User: The target is a GAF domain-containing protein from Pseudomonadota, possibly just one domain of it: MTPERGLAVRGPRSLLRQIREVMAGGGPAQGRLDMVVRIIAGSMVAEVCSIYLRRATGEMELFATEGLRPDAVHVTRLKAGEGLVGEIVRLGRPLNLSEAPLHPSFSYRPETGEDPFHAFLGVPL

The starting minibinder is: NEEEEKEESKESILRLIMKNPGRIEKELEKKKKKRKRKAKLALKAGNKKKAIQKLRIVFIFEEEDQ

A model of the two together, with the target as the first chain:
Amino acid sequence: MTPERGLAVRGPRSLLRQIREVMAGGGPAQGRLDMVVRIIAGSMVAEVCSIYLRRATGEMELFATEGLRPDAVHVTRLKAGEGLVGEIVRLGRPLNLSEAPLHPSFSYRPETGEDPFHAFLGVPL
Amino acid sequence: NEEEEKEESKESILRLIMKNPGRIEKELEKKKKKRKRKAKLALKAGNKKKAIQKLRIVFIFEEEDQ
């Protein structure tokens, strides 16, 4: 019996280890994206974690979410420059807000089911 | 076809996540520390609702060049 069982269970599960385990598990790409947003939302105790892909046109498509409606995936599109996401793209750097609605670029999108009153972290990658 | 392109985009995103996982972790840890600090300040001010503020996280990936 080796200590690996204790370490795997009792050590703080780093976010990176959990993500690597998802990638190593294989499976459909959409399922892996869904697991990544779920892992991050859980780790951060976030109400919502979403992934967008910015197309060459500048439009951003929702590719995965934990917390928004599942039927918005691959349906919701943000226009080029729209909202906080557009601001992140324009600046080319993370946006870390304690009160998202106070930001001048904030654009409330109730059709996704999000709460308008929240803290916000956006990271361009 | 459109389905194949979308599947390729999903795989591209997954590759980008694994290319820079430290960048993701760094930003998340920074936000976690900021939220912990803000929650402590709100509790000292007697504002329990503000101390349990909801959080939204968004990651934006760029479509890869051809």
């Amino acid at each position: 019996m080796t200590p690996e069982r204790g370490l795997a269970v009792r050590g703080p599960r780093s976010l990176l280890r959990q993500i690597r385990e998802v990638m190593a598990g294989g499976g459909p790409a959409q399922g892996r994206l869904d697991m990544v947003v779920r892992i991050i939302a859980g780790s951060m105790v976030a109400e919502v974690c979403s992934i967008y892909l910015r197309r060459a046109t500048g439009e951003m498509e929702l590719f995965a979410t934990e917390g928004l409606r599942p039927d918005a995936v691959h349906v919701t599109r943000l226009k080029a420059g729209e909202g906080l996401v557009g601001e992140i793209v324009r600046l080319g750097r993370p946006l870390n807000l304690s009160e998202a609605p106070l930001h001048p670029s904030f654009s409330y999108r109730p059709e996704t089911g999000e709460d308008p009153f929240h803290a916000f972290l956006g990271v361009p990658l | 076809n459109e389905e194949e392109e979308k599947e390729e985009s999903k795989e591209s995103i997954l590759r980008l996540i694994m290319k820079n996982p430290g960048r993701i972790e760094k930003e998340l840890e920074k936000k976690k520390k900021k939220r912990k600090r803000k929650a402590k300040l709100a509790l000292k001010a007697g504002n329990k609702k503000k101390a349990i503020q909801k959080l939204r996280i968004v990651f934006i990936f760029e479509e890869e060049d051809q």

Where do they meet?

Model: The binder's strand, residues 55 to 62, forms backbone hydrogen bonds with two target segments, Glu47 to Arg54 and Ala119 to Leu125. Its first helix covers hydrophobic target residues including Leu16, Met23, Leu33, Met44 and Phe63. All structures and binding outcomes here come from prediction, not measurement. Each variant is compared with the template, the best design so far, and swaps always refer to binder positions.

User: Binder Arg23 touches target Leu125, while binder Arg56 lies against Val48, His118 and Phe120 and pairs with Glu114. What does R23T/R56H do?

Model: The calculation is indifferent. Thr23 still reaches target Leu125, and His56 trades the salt bridge for hydrogen bonds to target Glu47 and His118, which may compensate.

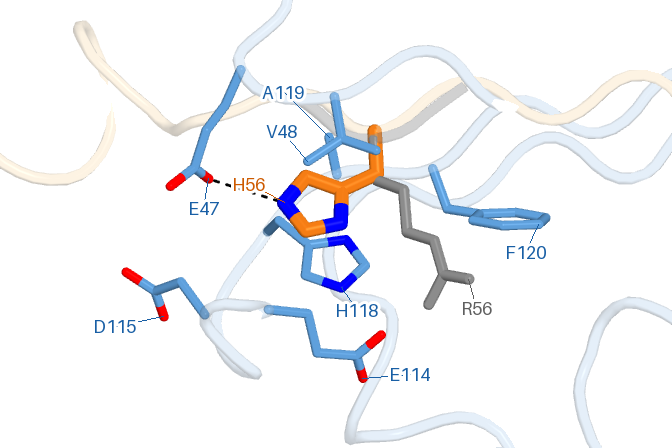
R56H is shown with the old side chain gray, the new one orange, and target residues including Glu47, Glu114 and His118 blue. Each close-up shows one of several predicted models, with close polar atoms joined by dashes; only those that persist from model to model count as bonds in the text.

User: And K10R/F59L? Lys10 hydrogen-bonds to target Gln30, and Phe59 sits among target Ile40, Cys49, Val123 and Leu125.

Model: Predicted binding stays level. Arg10 adds a hydrogen bond to target His74. Leu59 exchanges target Ile40 and Cys49 for Ile51 and keeps the strand pairing, so a smaller hydrophobic side chain seems adequate.

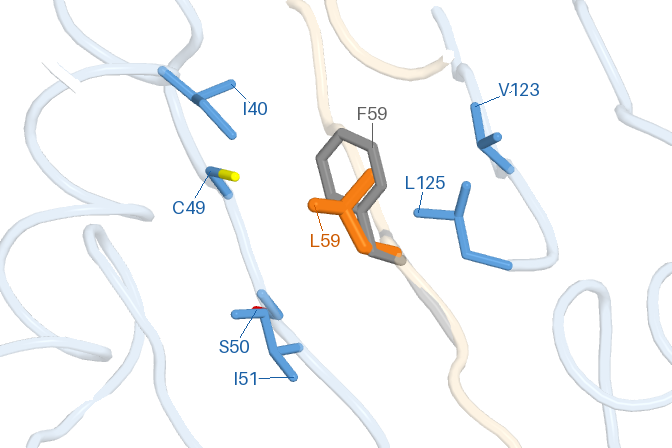
F59L appears among target Ile40, Cys49, Ile51 and Val123.

User: In S9D/L14I/L55F, the original Ser9 hydrogen-bonds to target Arg55, Leu14 meets target Met23, Ala29, Arg32 and Leu33, and Leu55 lies by target Met44 and Phe120. What happens?

Model: This is expected neither to help nor to hurt. Asp9 forms a salt bridge with target Arg55, Ile14 keeps the same neighbors, and Phe55 adds target Leu121. Each probably does its predecessor's job.

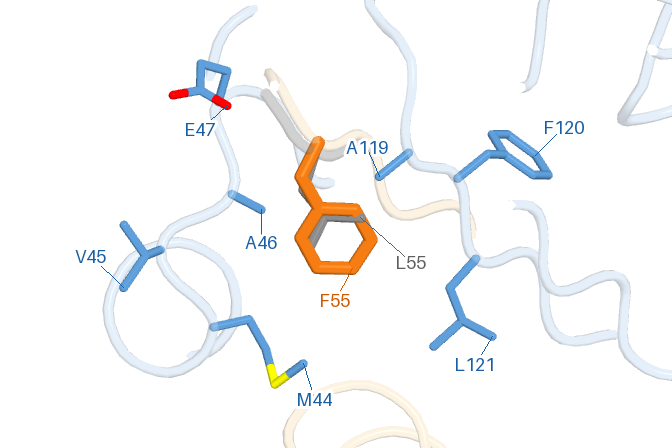
L55F is drawn with target Met44, Phe120 and Leu121.

User: What about E25I/E62N/E63R? Glu25 touches target Leu16, and the other glutamates pair with target Arg54 and Arg55.

Model: It comes out about even. Ile25 spreads across target Pro12, Leu15 and Leu16, while Asn62 and Arg63 lose the salt bridges. A gain and a loss may cancel, or both may be small.

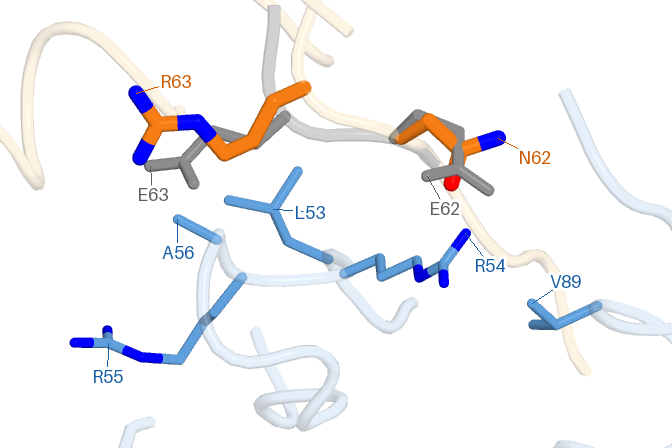
E62N and E63R are shown near target Leu53, Arg54 and Arg55.

User: Leu14 sits by target Met23 and Leu33, Leu28 against target Ile40 and Met44, and Arg56 opposite target Glu114. How does L14Q/L28F/R56F fare?

Model: It is strongly disfavored by the calculation. Gln14 hydrogen-bonds to target Arg32 but leaves Ala29 and Leu33. Phe28 adds target Leu15 and Leu121, and Phe56 loses the salt bridge. A polar group in a hydrophobic patch is a plausible cause, as is crowding at position 28, but neither is isolated.

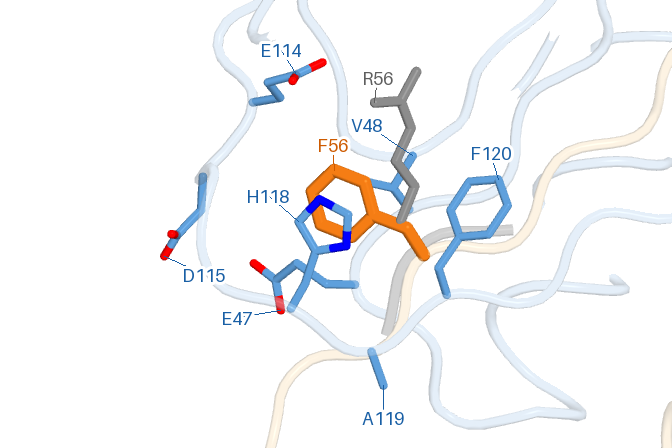
R56F is seen beside target Val48, Glu114 and His118.

User: Consider L14Y/I24K/V58L. Leu14 occupies that same patch, Ile24 touches target Leu125, and Val58 contacts target Tyr52 and Phe120.

Model: This is expected to hurt badly. The binder cannot be placed reliably, so there are no new contacts to interpret. Tyrosine may be too large, lysine may put charge on a nonpolar surface, or leucine may suit the strand less than valine.

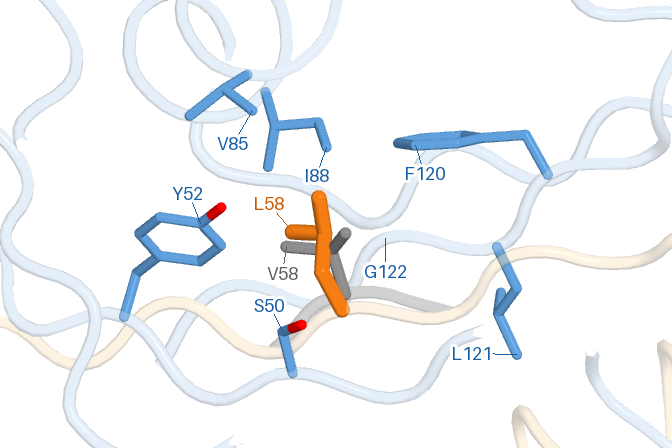
V58L is pictured with target Tyr52, Val85 and Phe120.

User: What of I13L/L14I? Ile13 contacts target Leu33, Ile51, Leu53 and Phe63, next to Leu14's patch.

Model: The prediction hardly moves. Leu13 loses only target Leu53, and Ile14 retains its partners. Preserving size and hydrophobicity appears sufficient here.

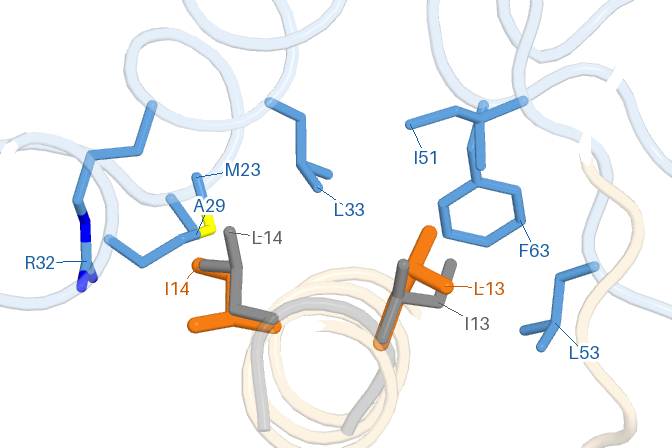
I13L and L14I appear with target Met23, Leu33, Ile51 and Phe63.

User: Glu11 pairs with target Arg32, and Phe59 lies among target Ile40, Cys49, Val123 and Leu125. Does E11S/F59Y matter?

Model: Not appreciably, by the calculation. Ser11 has no lasting contact, suggesting that its predecessor's salt bridge is dispensable. Tyr59 loses target Cys49 but keeps the other neighbors and the backbone bonds.

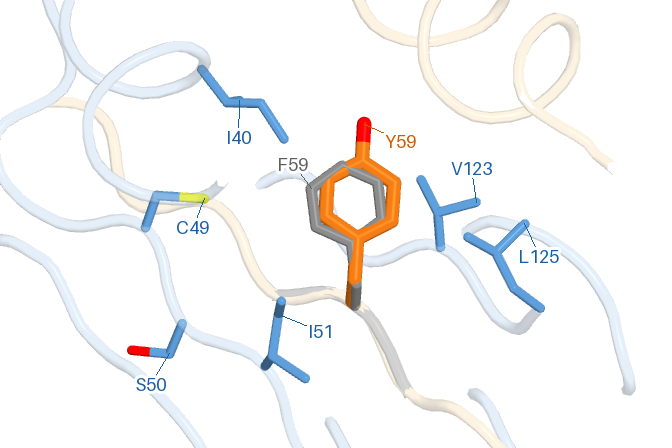
F59Y is shown among target Ile40, Cys49, Val123 and Leu125.

User: How about E25V/K31N/I60V? Glu25 touches target Leu16, Lys31 hydrogen-bonds to target Asn96 and the backbone of Leu97 and Phe120, and Ile60 meets target Val85, Ile88 and Val89.

Model: This variant is favored by the calculation and becomes the template. Val25 covers target Pro12, Leu15 and Leu16. Asn31 keeps the bond to target Asn96 but not those to the backbone, and Val60 exchanges target Val85 for Tyr52. Nonpolar coverage at position 25 may contribute, though isoleucine made the same contacts in a neutral variant, so no single swap earns the credit.

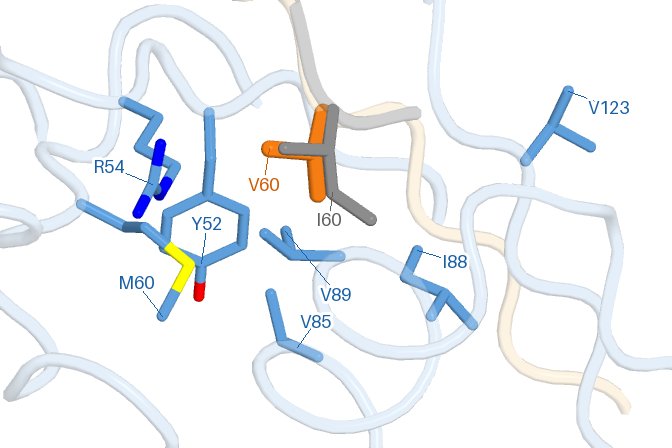
I60V is drawn beside target Tyr52, Val85, Ile88 and Val89.

User: In this template, Ile24 touches target Leu125, Arg56 target Val48 and His118, and Glu62 target Arg54. What does I24W/R56W/E62Q bring?

Model: No real change is predicted. Trp24 extends to target Leu15, Leu16, Ile19 and Ile40, Trp56 adds target Leu68 and Glu114, and Gln62 hydrogen-bonds to target Arg54. The contacts do not explain why the extra coverage brings no gain.

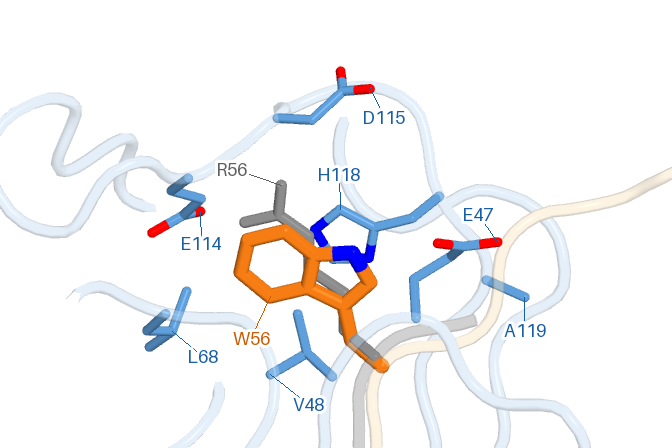
R56W appears with target Val48, Leu68, Glu114 and His118.

User: Pro21 rests against target Leu16, and Lys38 against target Ser98. What about P21K/K38Y?

Model: The pair is expected to help, and both swaps enter the template. Lys21 touches target Leu16 and Arg20, while Tyr38 lies along target Ser98 and Glu99, hydrogen-bonding to the latter. Removing proline may steady the helix, and tyrosine may usefully extend the interface; their effects are not separated.

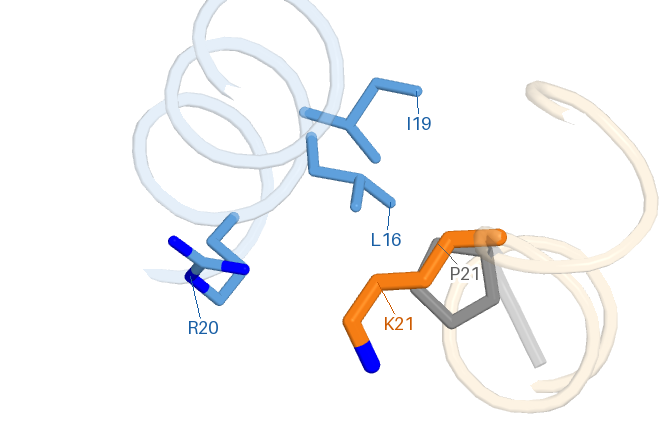
P21K is shown by target Leu16, Ile19 and Arg20.

User: And N1G/M18D? Asn1 has no consistent partner, and Met18 touches target Arg20 and Met23.

Model: The computed result is a tie. Gly1 stays unengaged, and Asp18 keeps only target Met23, so methionine's contact with Arg20 seems to matter little.

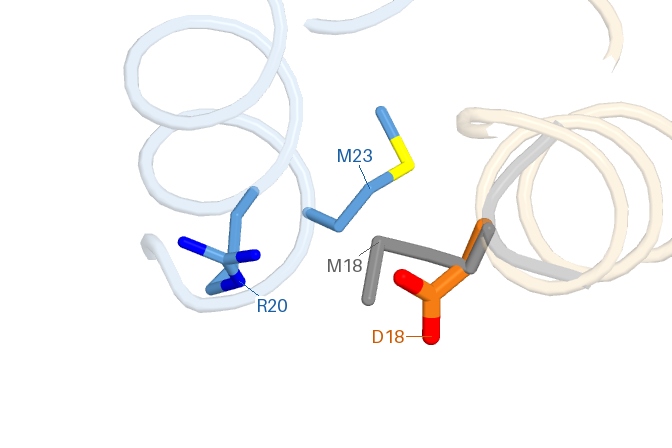
M18D is pictured with target Arg20 and Met23.

User: Arg23 hydrogen-bonds to the backbone of target Pro124, Lys32 touches target Met44, and Val58 meets target Tyr52, Val85 and Phe120. How does R23T/K32R/V58T compare?

Model: It is neither favored nor disfavored. Thr23 loses that bond, while Arg32 gains hydrogen bonds to target Ser43. Thr58 keeps valine's contacts, probably because it has the same beta-branched shape.

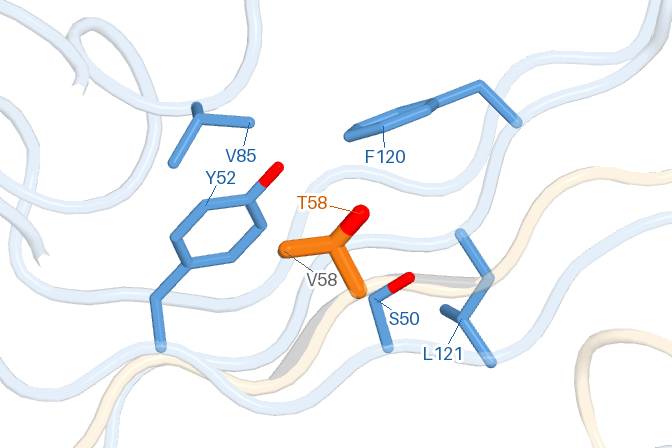
V58T is seen among target Tyr52, Val85 and Phe120.

User: What follows from G22N/E62Y/E63K? Gly22 grazes target Leu16, and the glutamates pair with target Arg54 and Arg55.

Model: Modelled binding is much the same. Asn22 remains peripheral, and both salt bridges disappear. Tyr62 lies against target Arg54, Val89, Pro124 and Leu125, perhaps offsetting repulsion between Lys63 and target Arg55.

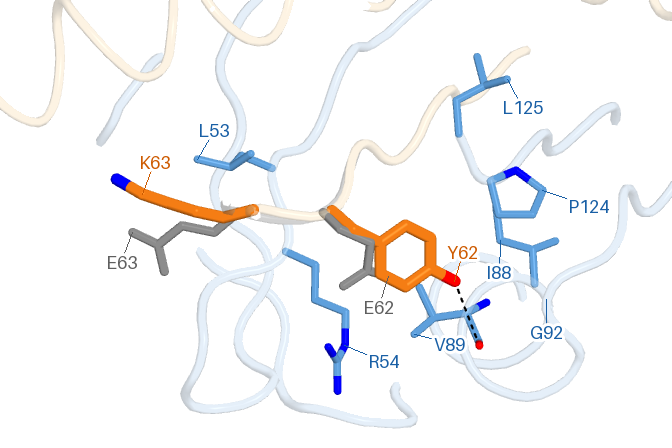
E62Y and E63K are drawn with target Arg54, Val89, Pro124 and Leu125.

User: Take R56K/V60E/E63D. Arg56 pairs with target Glu114, Val60 touches target Tyr52, Met60, Ile88 and Val89, and Glu63 pairs with target Arg55.

Model: The calculation shows no preference. Lys56 and Asp63 preserve their salt bridges. Glu60 touches target Val85 and Val89 and pairs with Arg54, which may make its charge tolerable there.

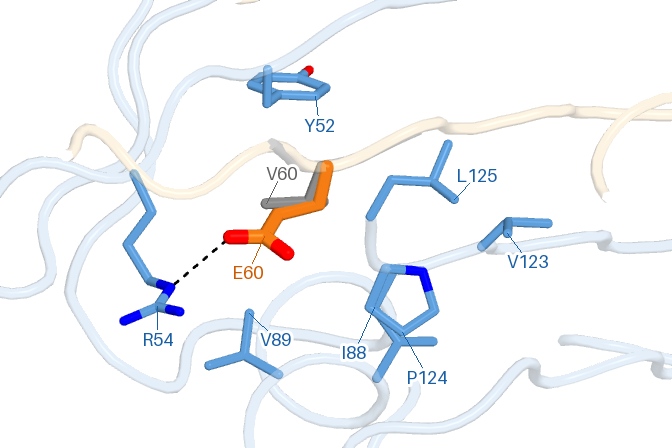
V60E appears near target Tyr52, Arg54 and Val89.

User: Ile13 contacts target Leu33, Ile51, Leu53 and Phe63, Val25 the patch around target Leu15, and Val58 target Tyr52, Val85 and Phe120. What does I13P/V25I/V58I do?

Model: It is expected to hurt. Both new isoleucines keep the valines' partners, but Pro13 retains only target Phe63, and binder Lys6 loses target Glu61, Phe63 and His74. Proline is the likeliest cause, since it offers less hydrophobic surface and can distort a helix.

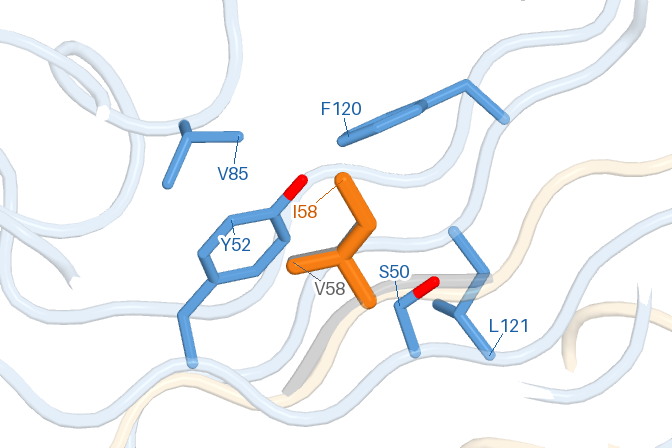
V58I is shown with target Tyr52, Val85 and Phe120.

User: And E27D/K54E/E63K? Glu27 touches target Pro94 and Val123, Lys54 pairs with target Asp115, and Glu63 with target Arg55.

Model: The predicted effect is neutral. Asp27 keeps its neighbors, Glu54 faces like charges on target Glu47 and Asp115, and Lys63 largely disengages. The contacts suggest a penalty that does not appear; solvent may screen these loop charges.

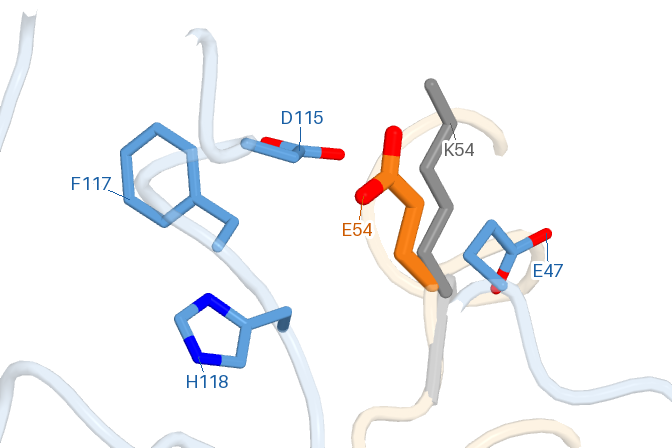
K54E is pictured beside target Glu47 and Asp115.

User: Lys6 pairs with target Glu61 and touches Phe63 and His74, while binder Arg15 has no regular partner. How does K6R/R15E do?

Model: It is computed to be on a par with the template. Arg6 keeps those contacts and hydrogen-bonds to target His74, but remains near positive target Arg55 and Arg77, so the charge balance is probably similar. Glu15 stays uninvolved.

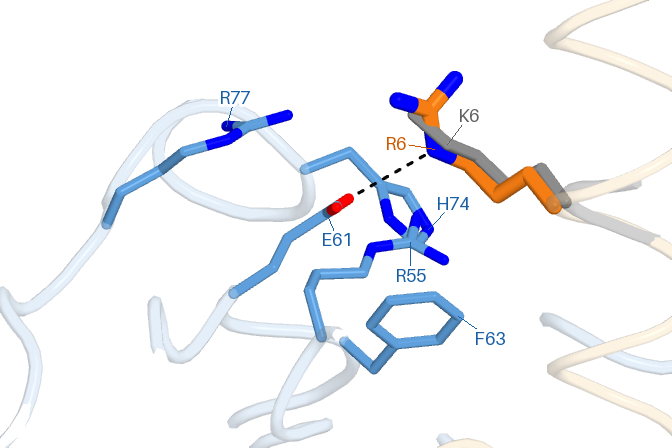
K6R is drawn among target Arg55, Glu61, His74 and Arg77.

User: Glu11, Lys50 and Glu63 form salt bridges with target Arg32, Glu99 and Arg55, respectively. What about E11A/K50Y/E63P?

Model: Neither help nor harm is expected. Ala11 and Tyr50 make no persistent contact, and Pro63 touches only target Leu53. These salt bridges apparently contribute little.

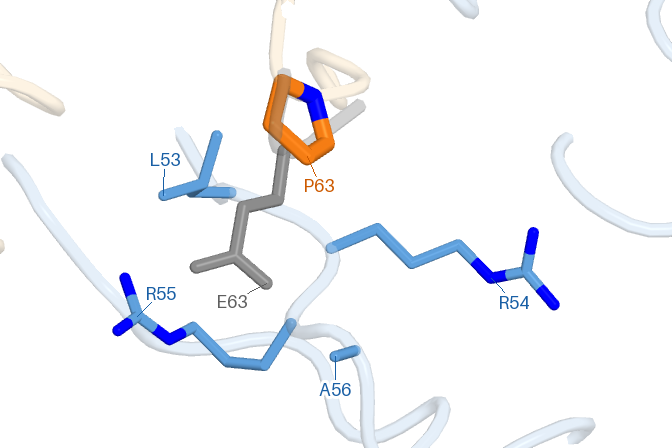
E63P appears with target Leu53, Arg54 and Arg55.

User: Which design is best overall?

Model: The template carrying P21K/E25V/K31N/K38Y/I60V, which the calculation favors over the start and models with a confident interface: NEEEEKEESKESILRLIMKNKGRIVKELEKNKKKRKRYAKLALKAGNKKKAIQKLRIVFVFEEEDQ

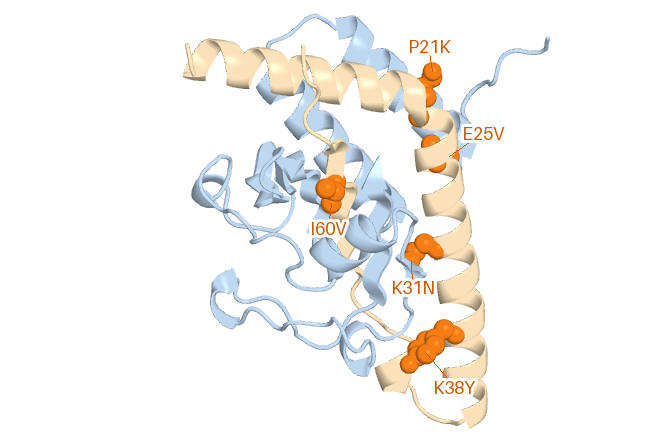
The final complex shows the target in pale blue and the binder in pale orange, with side chains that differ from the start as orange spheres.

User: What does this target want from a binder?

Model: The predictions favor a strand paired with the target on both edges, alongside a helix with a hydrophobic face. On the binder's strand, Leu55, Ile57, Phe59 and Phe61 supply nonpolar contacts, with some latitude in size at 55 and 59. Position 58 accepts small, beta-branched valine or threonine, while 56 accepts varied side chains.

On the helix, they favor leucine or isoleucine at 13 and 14, facing target Leu33 and its neighbors. Val25, Asn31 and Val60 are favored as one group, and Lys21 and Tyr38 as another. Salt bridges from binder positions 11, 50, 54, 62 and 63 look expendable.

The predictions argue against proline at 13 and glutamine or tyrosine at 14, and for caution with Lys24, Phe28 and Leu58. Each appears only alongside other swaps, so individual blame remains an inference.